The target was antibiotic biosynthesis monooxygenase from Alphaproteobacteria.

Target sequence: MFAITAIIKTKKGHEDRMKKALLNVAQYVSLKEPETVSFYISQDISNPCMFTTYEGFPSEAAMERHSSSAAVEIFFGIAQPILDEEVVLFTSREISANLKQNKIKIFALY

Starting minibinder sequence: NEEEEEEDIEFLALILSMFDNLVETFEEDDDPNDKEREELEQAFDLIMEMLDEALEAMEEAEREEEERRQ

The predicted pose of the binder on its target:
């Protein structure tokens, strides 16, 4: 399992546009990237200009396809003028994951 | 089928949302540098390409539905 972590800081006053731009990517992943395992977006509680993504992939190839996708390129076109800092990206091999499962699915198996 | 039509409509709505967000970012940047301008132009081209693909998929779905009625 591989992961992308992004740390994104927007200029003050542009938080909602950044949120919308990130949600556009998440919707694209949901509609067009069935191989992407997970796509989490978080906004910092203390500083609403700070956003973090955590994105899960089954292979380096899947990760590269996402990173070079039209949706990601469009995101940077939207976000570039409202960035306060350069986006920090980590591409990683996932060492451990502890996911809580939906217990409703477990009960529906009977 | 209805599930495929719903996904096509959702994808079109996504494309339009991306377009709206791109336009808003451009309007707020009164003096874009060369890099920002290049990225904006490339993003616009990609949105238009995605729109063409979405419209072709919807037109194909309409032809398939019309054939089923005959």

All structures and outcomes described here were computed from models of the binding interface, not measured.

The first design made the changes F11W+S17H+N21W+E28Q in helix 1 of the starting binder, which served as the parent. F11 had rested against target Y28, L31 and K32. S17 and N21 had hydrogen-bonded to target N24, with N21 also touching I78, while E28 had formed a hydrogen bond to target H14 and a salt bridge to R17. When these changes were made, predicted binding fell sharply. The binder could no longer be placed reliably on the target. Larger side chains may have crowded out the polar contacts, but no single change could be blamed, and the parent was kept.

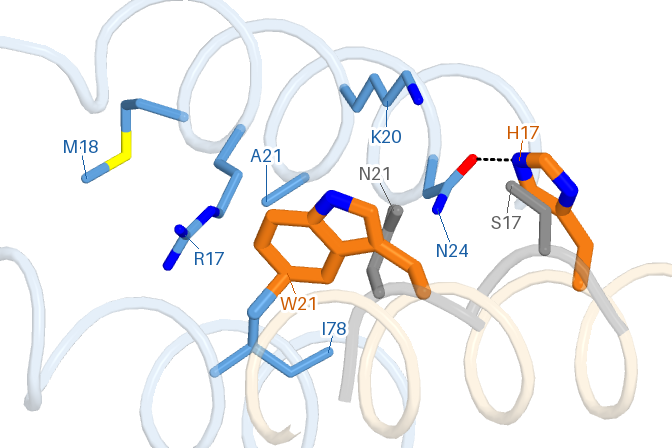
Binder changes N21W and S17H near target K20, A21, N24 and I78, with old side chains in gray, new ones in orange and target residues in blue. In every panel, a dashed line is a polar contact in that particular model; the description keeps to bonds found in a majority of the models.

The second design, E10G+S17A+M18F+N21H, also altered helix 1. On the target, E10 had touched L31, M18 had met N24, A71 and I74, and S17 and N21 had hydrogen-bonded to N24. In the model, the combination appeared to impair binding severely, and it was discarded. No dependable arrangement of the complex emerged. Alanine lacks serine's hydroxyl, glycine tends to destabilize helices and phenylalanine needs more room than methionine, so several causes were plausible.

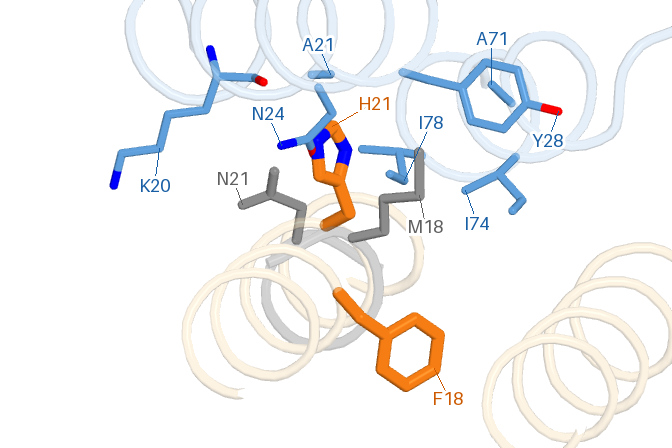
Binder changes N21H and M18F, overlaid on the parent's pose, near target N24, Y28, I74 and I78.

N21Q lengthened the helix 1 amide that had bonded to target N24 and leaned on I78. This change left the binder's predicted affinity about the same. Q21 hydrogen-bonded to the backbone of target R17 and lay against K20, A21 and I78. Elsewhere, the binder gained some packing but lost hydrogen bonds to target H14 and the I78 backbone. Gains and losses may have cancelled, and the change was not adopted.

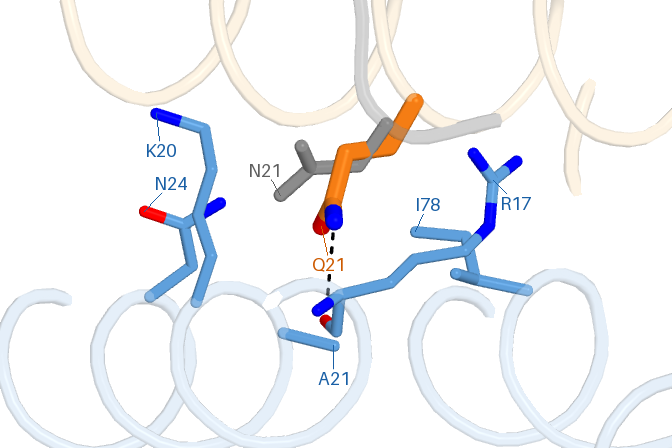
Binder change N21Q among target R17, K20, A21, N24 and I78.

E24S replaced a helix 1 glutamate that had formed a salt bridge with target R17. With this change, computed binding stayed roughly level, and the parent remained. The serine only grazed the arginine. The bridge was probably dispensable, perhaps because binder E28 still paired with the same charge.

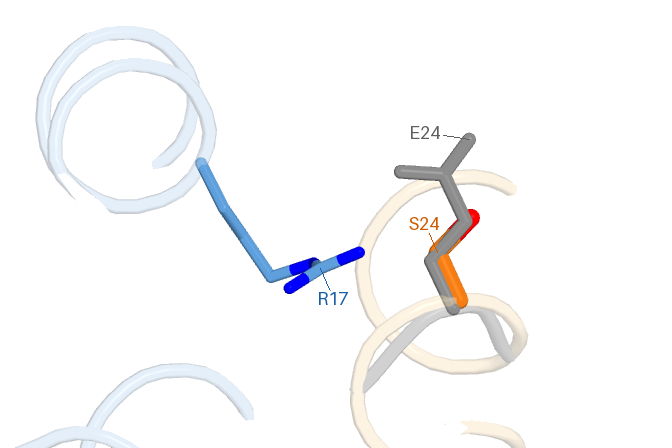
Binder change E24S beside target R17.

L14S altered a helix 1 leucine that had nestled against target N24, Q27 and Y28. It appeared to weaken modelled binding and was set aside. Of those partners, S14 kept only Q27. A small polar side chain presumably could not cover the tyrosine ring as leucine had, and a new hydrogen bond from binder T25 to target R17 did not make up the difference.

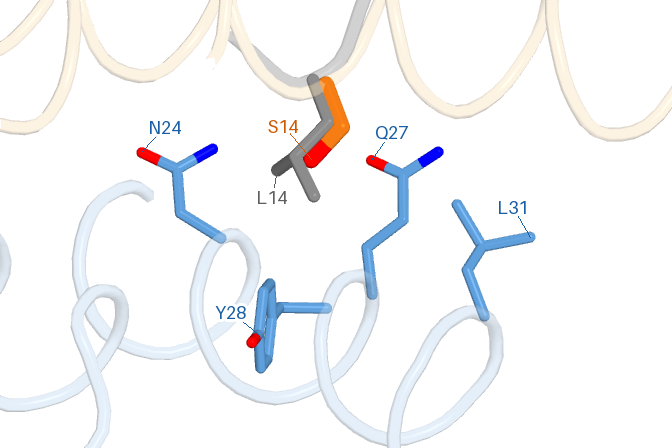
Binder change L14S facing target N24, Q27, Y28 and L31.

L14F put an aromatic ring in place of the same leucine, opposite target N24, Q27 and Y28. The prediction was that it made the binder bind far worse, so leucine stayed. F14 kept these partners and added target L31, but binder M18 lost its contact with target A71, and binder T25 lost its hydrogen bond to the target backbone. The rigid ring may have shifted how the helix sat in this parent, although the contacts alone did not explain so large a drop.

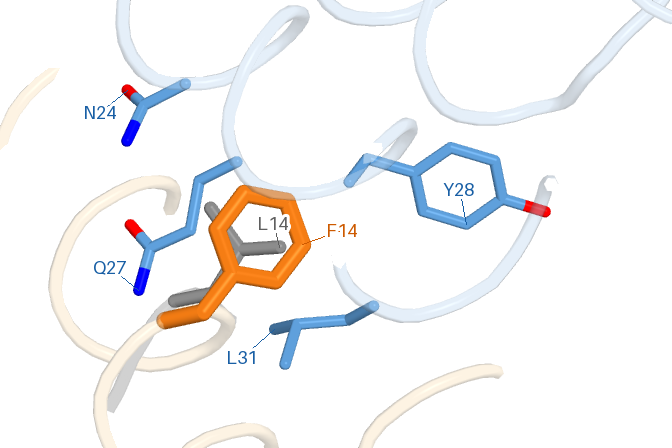
Binder change L14F facing target N24, Q27, Y28 and L31.

In helix 2, L46F replaced a leucine that had lain across target A70, E73 and I74. When it was introduced, expected binding hardly moved, and the parent was retained. F46 covered the same residues. The binder picked up contacts with target G77 and Q80 while losing its hydrogen bond to H14. This site seemed to have room for a ring without rewarding the extra bulk.

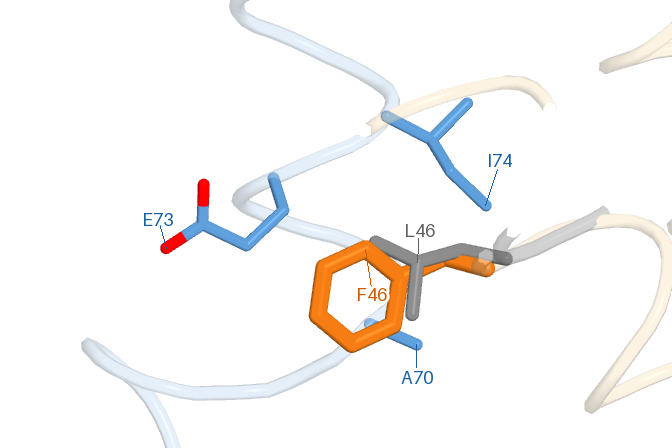
Binder change L46F next to target A70, E73 and I74.

T25E changed a helix 1 threonine that had touched target I78 and hydrogen-bonded to its backbone. It appeared to impair predicted binding and was dropped. E25 left I78, touched target P81 and formed a salt bridge with R17, while binder E24 switched from that arginine to target K20. Binder E28 and D29 lost their contacts with target H14 and P81, respectively. Another acid between binder E24 and E28 probably competed for an arginine that already had partners.

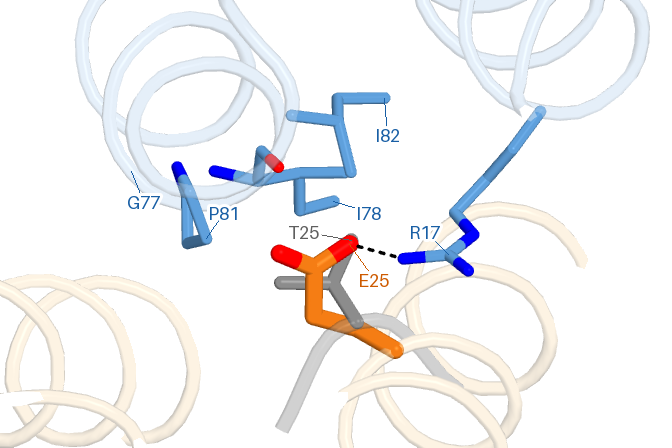
Binder change T25E near target R17, I78 and P81.

The next design, E10N+L14F+L46G+M50L, spanned both helices. On the target, E10 had touched L31; L14 had met N24, Q27 and Y28; L46 had covered A70, E73 and I74; and M50 had reached Y28 and A70. Together, the changes made little difference to computed binding, and none was carried forward. F14 and L50 kept their predecessors' partners, whereas N10 made no lasting contact and G46 scarcely reached the target. Thus the phenylalanine that had been so costly alone was tolerated here. Smaller side chains elsewhere may have let the binder settle around the ring, though the compensating change was not isolated.

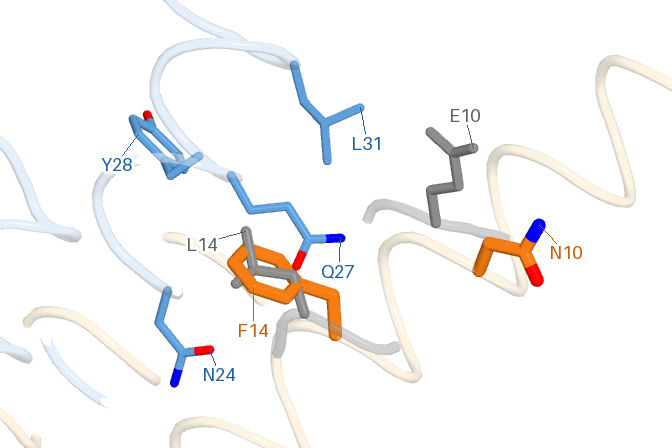
Binder changes L14F and E10N opposite target N24, Q27, Y28 and L31.

F11A replaced the helix 1 ring that had rested on target Y28, L31 and K32. With this change, predicted binding went down, and the parent stood. A11 merely brushed L31, and the binder's hydrogen bond to target H14 also disappeared. A methyl group was probably too small to cover a patch formed by a tyrosine ring, a leucine and the hydrocarbon stem of a lysine.

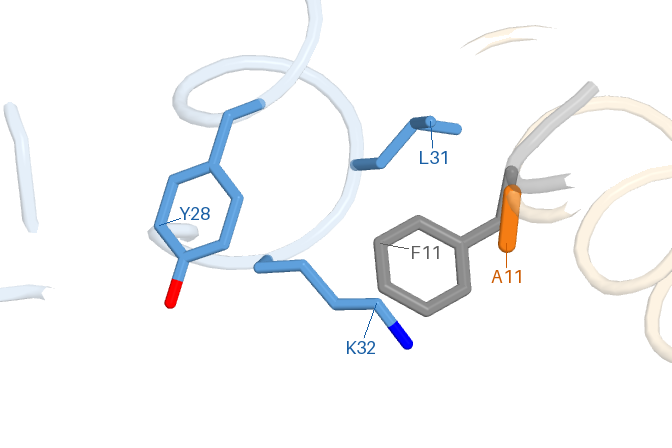
Binder change F11A beside target Y28, L31 and K32.

L22S+E39V+L46F+M50I combined one change in helix 1 with three in helix 2. L22 had touched target I78 and E39 had touched target Q80, while L46 and M50 together had covered target Y28, A70, E73 and I74. The set appeared to damage modelled binding greatly and was rejected. The binder's position became too uncertain to assign contacts. Since L46F alone had been tolerated, the cause likely lay in the other changes or their combination. Serine removed hydrophobic surface, and valine and isoleucine branch close to the backbone, which can hinder packing in a helix.

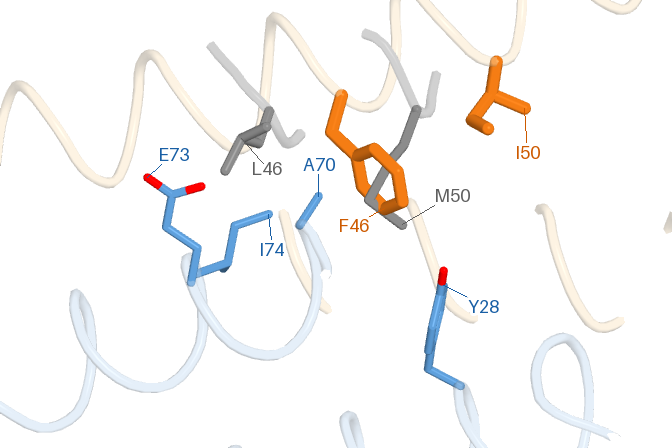
Binder changes L46F and M50I near target Y28, A70, E73 and I74.

Q42R exchanged a helix 2 glutamine that had hydrogen-bonded to target E73. The resulting binder was predicted to bind much as before, and glutamine was kept. R42 formed a salt bridge with E73, while binder T25 lost its hydrogen bond to the target backbone. Charges give up favorable interactions with water when they pair, which may explain why the bridge brought no clear gain.

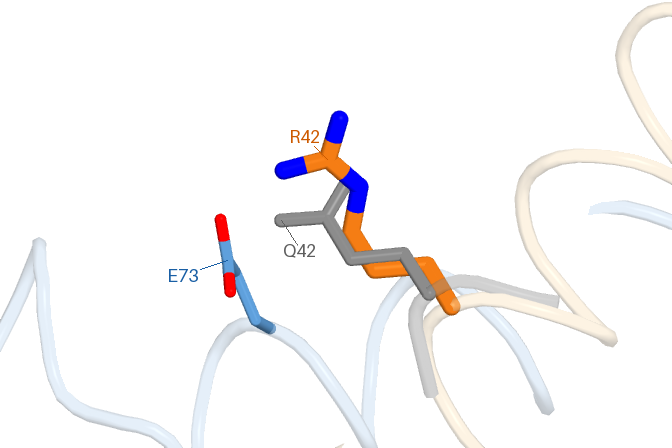
Binder change Q42R opposite target E73.

L46I substituted an isomer for the helix 2 leucine on target A70, E73 and I74. When this change was made, computed binding held about steady, so the parent stayed. I46 kept the same partners, and contacts elsewhere were both gained and lost. As with phenylalanine, the exact shape at this position seemed to matter little.

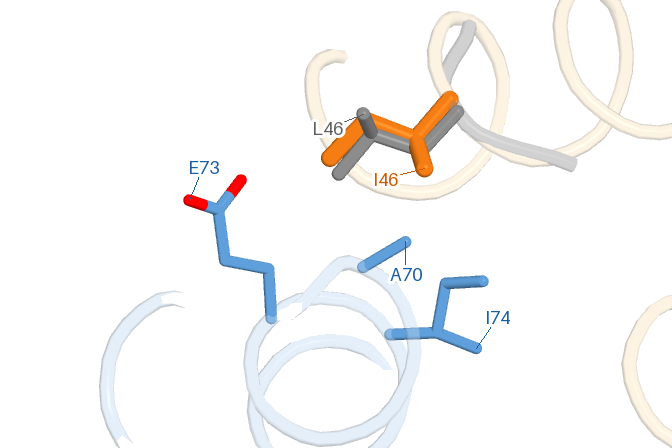
Binder change L46I next to target A70, E73 and I74.

E39M replaced the helix 2 glutamate that had leaned on target Q80. It appeared to improve predicted binding, and this design became the parent. M39 held on to Q80 and also reached target F76. Binder N21 came against target R17, while binder E24 lost its bridge to that arginine. Flexible, nonpolar methionine probably suited the target's aromatic ring better than a charged carboxylate had.

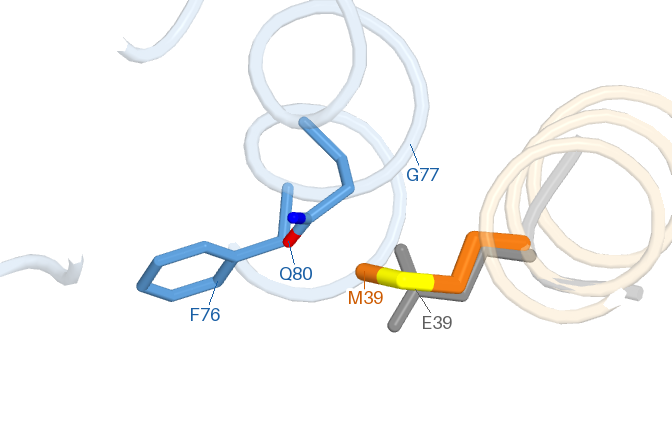
Binder change E39M near target F76, G77 and Q80.

N21Q+T25V+D29S+L40A was built on the parent carrying M39. There, N21 had touched target R17 and I78, and T25 had met target I78 and P81 while bonding to the I78 backbone. D29, in the binder's loop, had rested on target P81, and L40, in helix 2, had only skimmed target G77. These changes made the binder bind better in the prediction, and all four passed into the new parent. Q21 hydrogen-bonded to target N24 and the backbones of R17 and A21, and lay against K20, A21 and I78. V25 sat on target P81, while S29 and A40 made little or no contact. Binder E24 regained its salt bridge, and binder E36 reached target Q80. Glutamine's longer reach may have helped, but N21Q alone had been neutral in the earlier parent, so the gain could be credited only to the set.

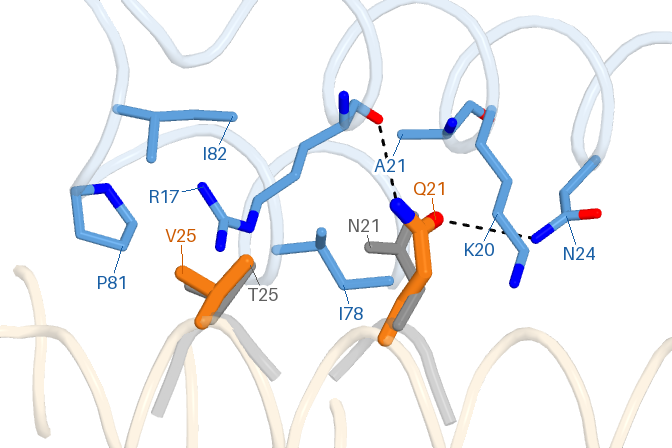
Binder changes N21Q and T25V among target R17, A21, N24, I78 and P81.

I9L+E36D+L46A+M50L was made on that new parent. I9, in helix 1, had no persistent partner on the target. In helix 2, E36 had touched target Q80 and P81, L46 had covered target A70, E73 and I74, and M50 had met target Y28 and A70. With these changes, expected binding stayed about where it was, and the parent was kept. L9 still made no regular contact, the shorter D36 and A46 gave up target Q80 and E73, respectively, and L50 added target I74. These shifts were probably minor or offset one another.

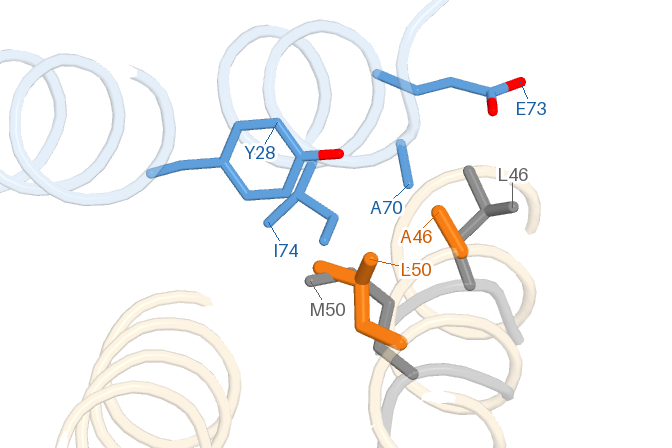
Binder changes L46A and M50L facing target Y28, A70, E73 and I74.

The best design overall carried N21Q+T25V+D29S+E39M+L40A. Its interface was modelled with confidence, and it was predicted to bind better than the starting binder.

Final sequence: NEEEEEEDIEFLALILSMFDQLVEVFEESDDPNDKEREMAEQAFDLIMEMLDEALEAMEEAEREEEERRQ

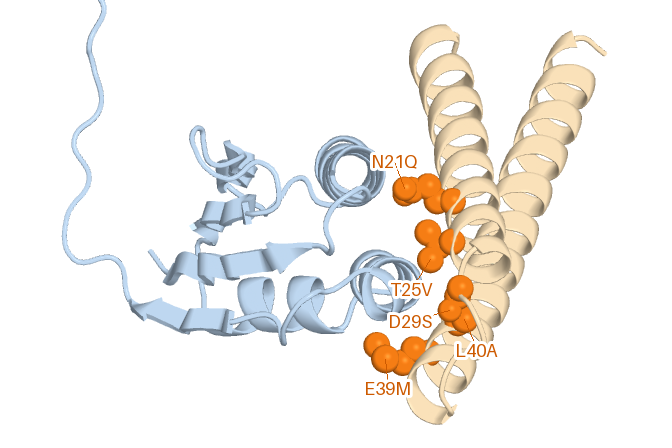
The whole final complex, with the target in pale blue, the binder in pale orange and side chains that differ from the start as orange spheres.

For this target, the predictions favored hydrophobic side chains of suitable size along both binder helices. Position 11 did better with phenylalanine than alanine against target Y28, L31 and K32, and position 14 with leucine against target N24, Q27 and Y28. Methionine at 39, meeting target F76 and Q80, was the only single change to raise predicted binding. Binder M18, L22, A43 and I47 covered target I74 and I78, and binder M50 spanned target Y28 and A70, though none of these was tested alone. Near target N24 and P81, the models favored a hydrogen-bonding glutamine at binder position 21 and a small nonpolar valine at 25, as part of a set with S29 and A40.

Binder position 46 accepted varied side chains, and removing a salt bridge at 24 or adding one at 42 made little computed difference. The predictions argued against shrinking residue 11 or 14, placing phenylalanine at 14 without accompanying changes, and adding an acid at 25. They also disfavored both sets that replaced S17 while putting a ring at 21, and the set that joined serine at 22 with valine at 39, phenylalanine at 46 and isoleucine at 50.